The target is a Roadblock/LC7 domain-containing protein from Demequina, or possibly one domain of it. The site under study comprises helical stretches near both ends of its chain and an adjoining loop, and the binder is a nanobody.

Target sequence: MIIPKHGLLASAQIKRAVPGVTRVLLARTDGIAVYDDATLADRDTGAAVSATLIGLATSAAGALRLGRLDAVTLHTSAGLVVVQPIDSAHVLAAIAHEDIDVARLREVVGEAVLPLLGRWRVGVGA

Starting nanobody: QVQLVESGGGLVQAGGSLRLSCAASGSISDVLFLGWYRQAPGKQRELVAAIFGPDDLEYADSVKGRFTLSRDNAKNTVYLQMNSLKPEDTAVYYCNVIDKTSYWGQGTQVTVSS

Modelled complex:
Amino acid sequence: MIIPKHGLLASAQIKRAVPGVTRVLLARTDGIAVYDDATLADRDTGAAVSATLIGLATSAAGALRLGRLDAVTLHTSAGLVVVQPIDSAHVLAAIAHEDIDVARLREVVGEAVLPLLGRWRVGVGA
Amino acid sequence: QVQLVESGGGLVQAGGSLRLSCAASGSISDVLFLGWYRQAPGKQRELVAAIFGPDDLEYADSVKGRFTLSRDNAKNTVYLQMNSLKPEDTAVYYCNVIDKTSYWGQGTQVTVSS
Repeated sequence: MIIPKHGLLASAQIKRAVPGVTRVLLARTDGIAVYDDATLADRDTGAAVSATLIGLATSAAGALRLGRLDAVTLHTSAGLVVVQPIDSAHVLAAIAHEDIDVARLREVVGEAVLPLLGRWRVGVGA
Repeated sequence: QVQLVESGGGLVQAGGSLRLSCAASGSISDVLFLGWYRQAPGKQRELVAAIFGPDDLEYADSVKGRFTLSRDNAKNTVYLQMNSLKPEDTAVYYCNVIDKTSYWGQGTQVTVSS
């Protein structure tokens, strides 16, 4: 169901809404990239890292009795990364420079993924 | 803000044709995505046909060869020509336009009787 064009669309939408975003990738939870803005060499690393982060964070949320994982945010000296599960088999990661509003980025990522899965909230467009 | 109004739905016998229209209140010439989704009762919304970027057309396998997506940028309108309709095409059809955010129409009912 999810194809590379879905990742391309999500990347374009996120970058239009949040200009500080420099890279978006869409990966399977087994670490295989579906779409990545980066070169082929960087794609393998980014997809695998994103899948690993979600797997570990999901386990941590369970072990700490925190319920369902919503997102993982990494704050670094060179920027930040938001990784969100899309469904049981896919994750989306957005990489941005450090001056980005994290809450805004999470909102935009969430909006970008809903149409890709053929889902919407009740009242969308009303 | 962009408002979308779908039209052209209705009741049609199997094998028949309908043409859906989606009129946008603003320009659609520089959007990221123009497409049609459909939703049958009790099922999830599924992509039917789309234009990614300026001219990259995609169709669901179930409608390939039967449905044709087109656009008229001067009229800010997207069209879905549906031929050789089958009962399984019965659904509410929604127009979707994506730029910075996602815009949806209210939907138009298509009912295909056998």

All structures and binding outcomes here come from computation, not measurement. Residues are numbered sequentially along each chain, without an antibody numbering scheme. Each mutant is made from the template, the best design so far, and every change is in the nanobody. The first template is the starting sequence, for which no reliable binding mode is found.

Changing L to Q at position 32, in CDR1, is predicted to impair binding. Neither version docks convincingly, so contacts cannot explain the difference, and leucine stays.

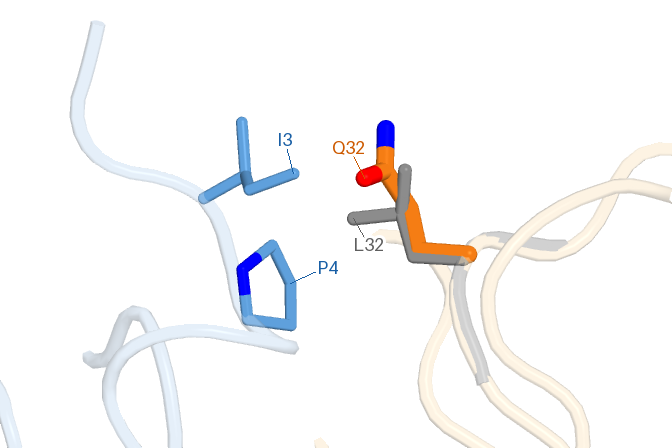
L to Q at position 32 near target I3 and P4, with the old binder laid onto the new pose; the old side chain is gray, the new one orange and target residues blue. Throughout, dashed lines are the polar contacts of just the one model drawn; the text goes by what most predictions agree on, which may be fewer bonds.

K to A at position 100, in CDR3, is predicted to be advantageous. A defined complex appears, with A100 resting against target R16 and A17. A long, positive lysine plausibly fits poorly beside that arginine, whereas a methyl group needs little room and carries no charge. This mutant becomes the template.

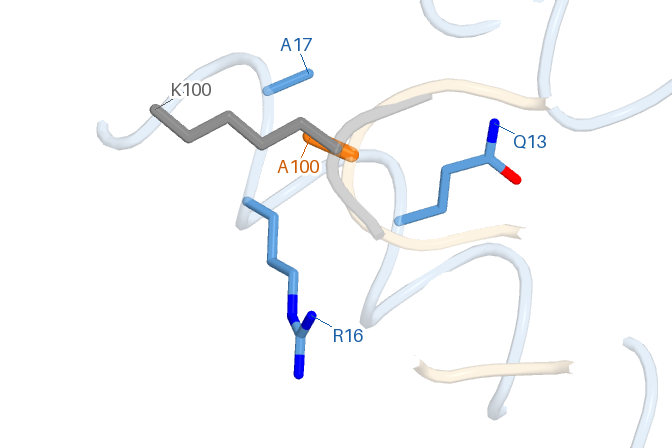
K to A at position 100, with target Q13, R16 and A17.

I to T at position 98, also in CDR3, gives a large predicted loss. The isoleucine lies against target L9, Q13 and P115, and with threonine the docking becomes uncertain. This template seems to depend on the larger hydrophobic side chain, which is retained.

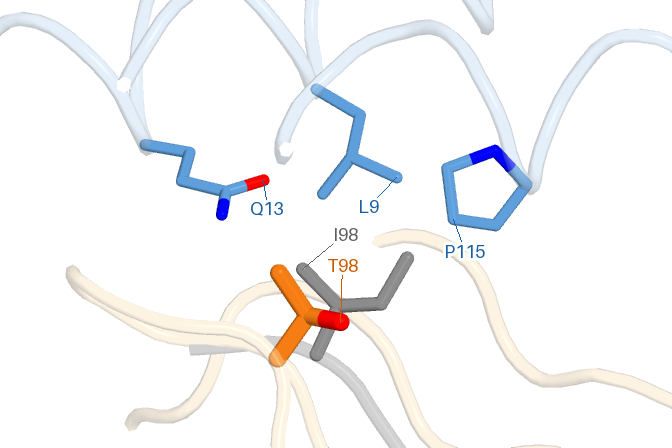
I to T at position 98, with target L9, Q13 and P115.

Together, D to S at position 56, T to I at 101 and S to R at 102 are expected to hurt badly. In the template, CDR2 residue D56 forms a salt bridge with target K5, while T101 and S102 only graze the surface. The mutant has no dependable placement and is dropped. The missing charge pair or the added bulk could be responsible.

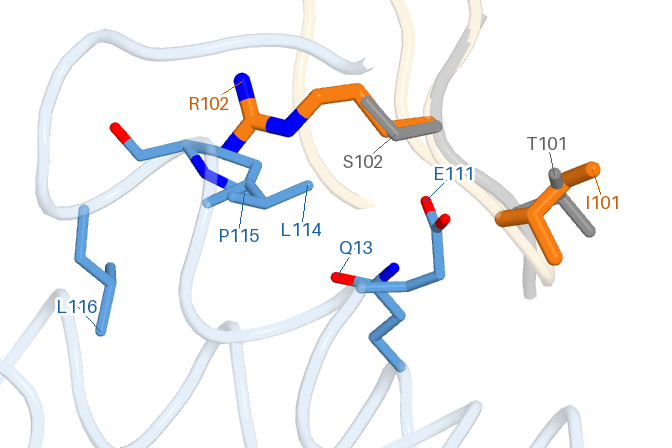
S to R at position 102 and T to I at 101, laid onto the template's pose, with target Q13, E111 and P115.

L to Y at position 32 is predicted to be highly damaging. Leucine sits against target A12, Q13 and R16, but the tyrosine mutant finds no clear position. Its rigid, hydroxyl-bearing ring may be too large or polar for this spot, and the template stands.

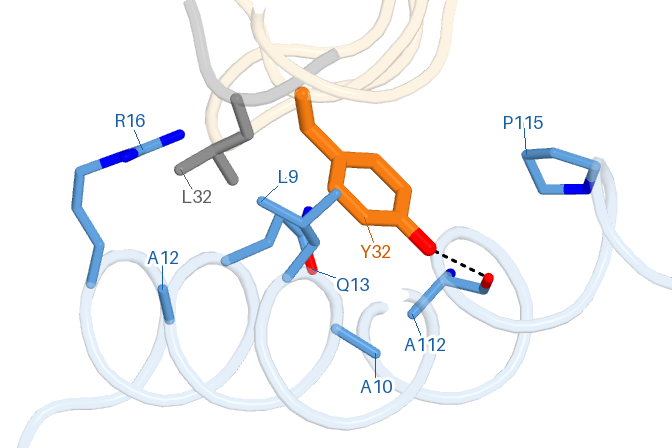
L to Y at position 32, with target L9, A12, Q13 and R16.

A mutant combining F to I at position 52, I to T at 98 and S to T at 102 is expected to reduce affinity sharply. Nanobody F52 covers target K5, H6 and L9, and I98 reaches L9 as well. Shrinking both may leave too little hydrophobic contact. No credible complex remains, and the mutant is set aside.

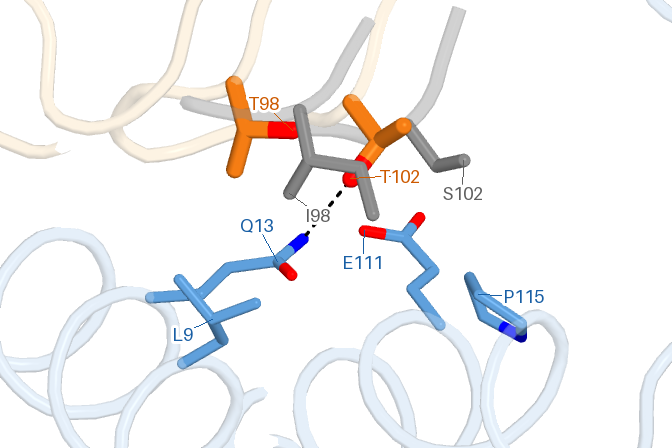
I to T at position 98 and S to T at 102, with target L9, Q13, E111 and P115.

F to Q at position 33, with I to T at 98 and S to T at 102, is predicted to improve binding. Like the phenylalanine, Q33 touches target L9, but its amide adds a hydrogen bond to R119. T98 keeps only the contact with target P115. T102, replacing a marginal serine, lies against P115 and hydrogen-bonds to target Q13 and E111.

The nanobody also shifts: its L47 and E58 meet target R119, and E58 bonds to H6, while its R45 and W104 leave the loop around target W120. The new polar network may explain why T98 is now acceptable, although no single change can be credited. All three enter the template.

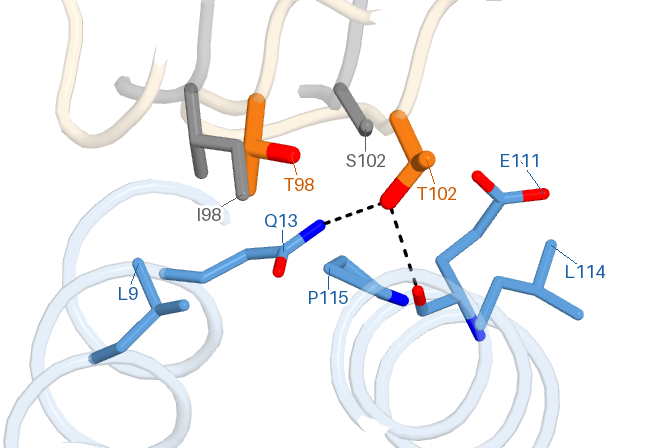
S to T at position 102 and I to T at 98, with target L9, Q13, E111 and P115.

On its own, F to I at position 52 brings a predicted gain. The ring touches target K5, L8 and L9, whereas isoleucine touches only K5, and nanobody T102 now reaches target L114. The smaller residue perhaps lets the interface settle more closely. It is adopted, despite having been part of an unfavorable combination earlier.

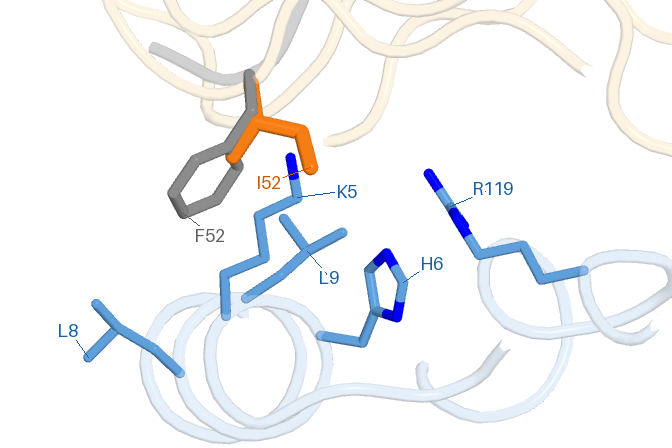
F to I at position 52, with target K5, L8 and L9.

L to I at position 57, T to I at 98 and A to T at 100 are jointly predicted to impair binding severely. I57 loses a faint contact with target K5, I98 regains L9 and Q13, and T100 stays against R16 and A17. Nanobody T101 gains a hydrogen bond to target E111, but positions 99, 100 and 102 lose backbone bonds, and framework Y37 leaves target P115. The bulkier side chains may displace CDR3. None is kept.

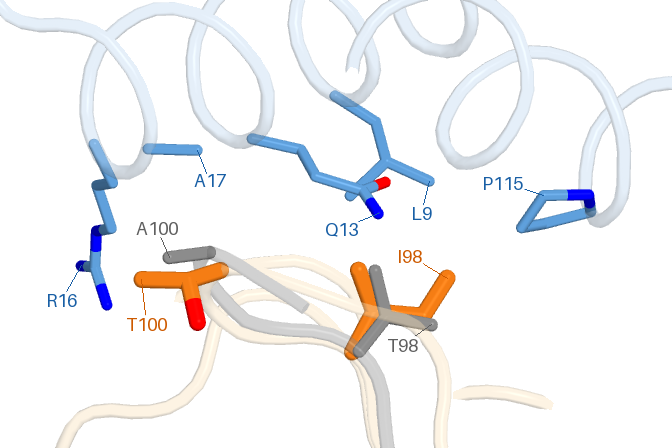
A to T at position 100 and T to I at 98, with target L9, Q13, R16, A17 and P115.

A large predicted loss follows D to Y at position 30, D to E at 56 and T to L at 101. Position 30 keeps its backbone bond to target R16, E56 preserves the salt bridge to K5, and L101 leans on E111. These contacts do not explain the result, and the template is unchanged.

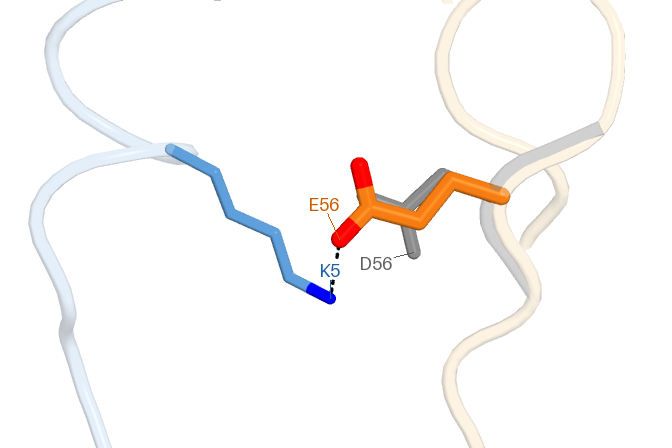
D to E at position 56, with target K5.

G to L at position 53, P to K at 54 and T to H at 101 are expected to enhance affinity. L53 supplies a hydrophobic contact with target L8 where glycine had none. Position 54 still makes no lasting contact, and H101 brushes target Q13, E111 and now R104. The leucine pairing is a plausible, though unisolated, source of the gain, which comes despite nanobody D99 losing a backbone bond to target Q13. This mutant takes over as template.

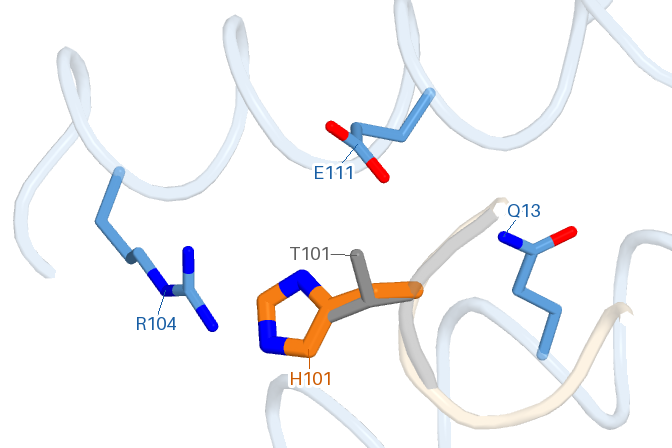
T to H at position 101, with target Q13, R104 and E111.

D to A at position 30, Q to P at 33 and D to S at 56 are predicted to be very damaging as a set. Proline cannot reproduce the glutamine's bond to target R119 and may distort CDR1, while serine lacks the charge that pairs with K5. The docking loses definition, and the changes are discarded.

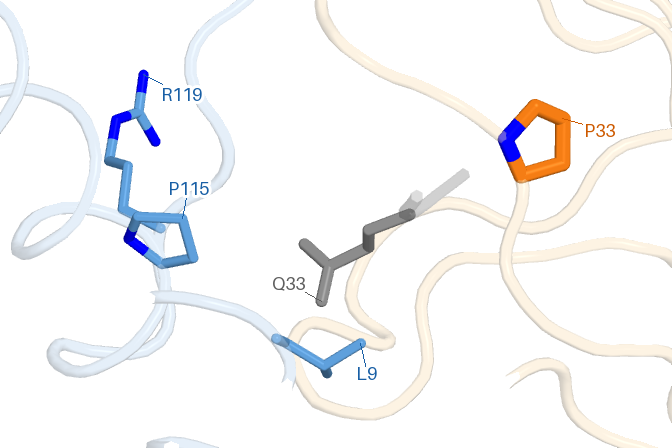
Q to P at position 33, with target L9, P115 and R119.

Q to F at position 33, T to I at 98 and H to R at 101 are expected to hurt considerably. F33 still touches target L9 but cannot hydrogen-bond to R119, I98 trades P115 for Q13, and R101 stays peripheral. Framework residues Y37 and L47 lose their bonds to the backbone of target P115 and G118. The two restored hydrophobic residues may not suit the shifted arrangement, so the template holds.

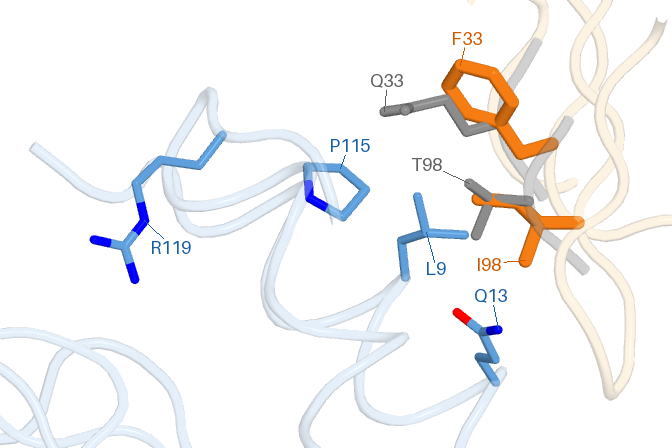
T to I at position 98 and Q to F at 33, with target L9, Q13, P115 and R119.

With L to T at position 53, E to F at 58 and D to G at 99, the predicted loss is steep. In the template, L53 contacts target L8, E58 forms salt bridges with K5 and R119, and D99 forms one with R16. Removing both acids probably contributes to the absence of a well-defined complex. The mutant goes no further.

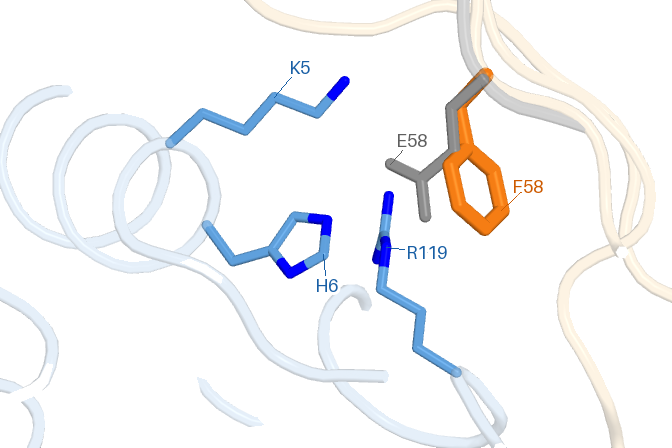
E to F at position 58, laid onto the template's pose, with target K5, H6 and R119.

V to A at position 31, Q to F at 33 and A to T at 100 are predicted to impair binding greatly. V31 only skims target R16, so the missing amide at 33 or crowding at 100 seems a likelier cause. No trustworthy placement emerges, and the changes are not retained.

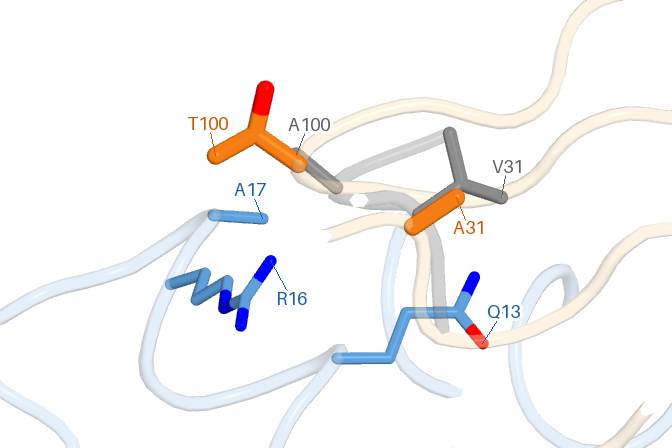
A to T at position 100 and V to A at 31, with target Q13, R16 and A17.

L to Q at position 32, made in the current template, is expected to reduce affinity markedly. Leucine spans target A12, Q13 and R16, but glutamine touches only A12, and nanobody D30 loses its backbone bond to R16. Compact nonpolar packing here appears to steady CDR1, and leucine remains.

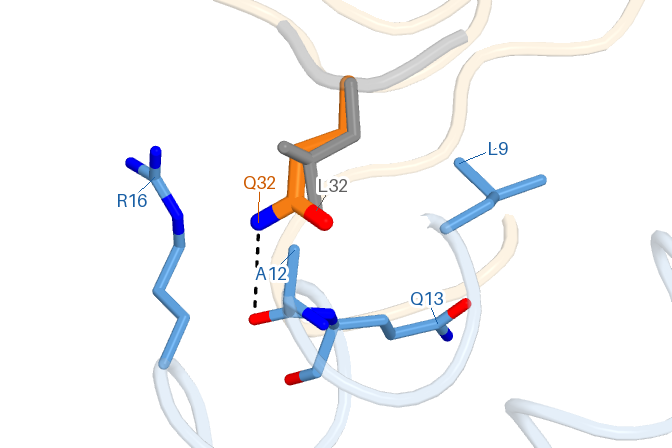
L to Q at position 32, with target L9, A12, Q13 and R16.

The best design is therefore the template that introduced L53, K54 and H101, and it also carries Q33, I52, T98, A100 and T102. Its interface is modelled with confidence, and its predicted binding is far better than that of the starting nanobody.

Final nanobody: QVQLVESGGGLVQAGGSLRLSCAASGSISDVLQLGWYRQAPGKQRELVAAIILKDDLEYADSVKGRFTLSRDNAKNTVYLQMNSLKPEDTAVYYCNVTDAHTYWGQGTQVTVSS

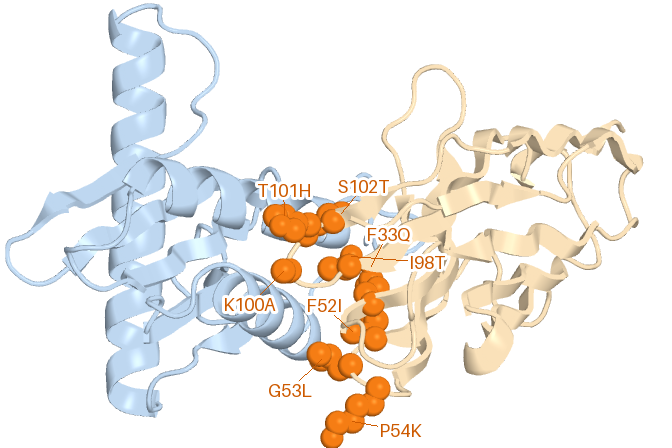
The final complex, with the target pale blue, the nanobody pale orange and side chains that differ from the start as orange spheres.

For this target, the predictions favor modest aliphatic side chains against the first helix: leucine at nanobody position 32, isoleucine at 52 (which ends up against target L9) and alanine at 100. Each is supported by a single change, while leucine at 53, facing target L8, is supported only in combination.

Around this core, the favored design meets the target's positive charges with acids, pairing D56 with K5, E58 with K5 and R119, and D99 with R16. Small or polar residues complete the interface: Q33 bonds to target R119, T98 rests on P115, and T102 bonds to Q13 and E111. Framework Y37 and L47 hold the target's P115 to R119 stretch.

The predictions argue against glutamine or tyrosine at 32 and lysine at 100. On the weaker evidence of combined changes, they also discourage removing the interface acids, enlarging A100, or returning to hydrophobic residues at 33 and 98 once the polar network is in place.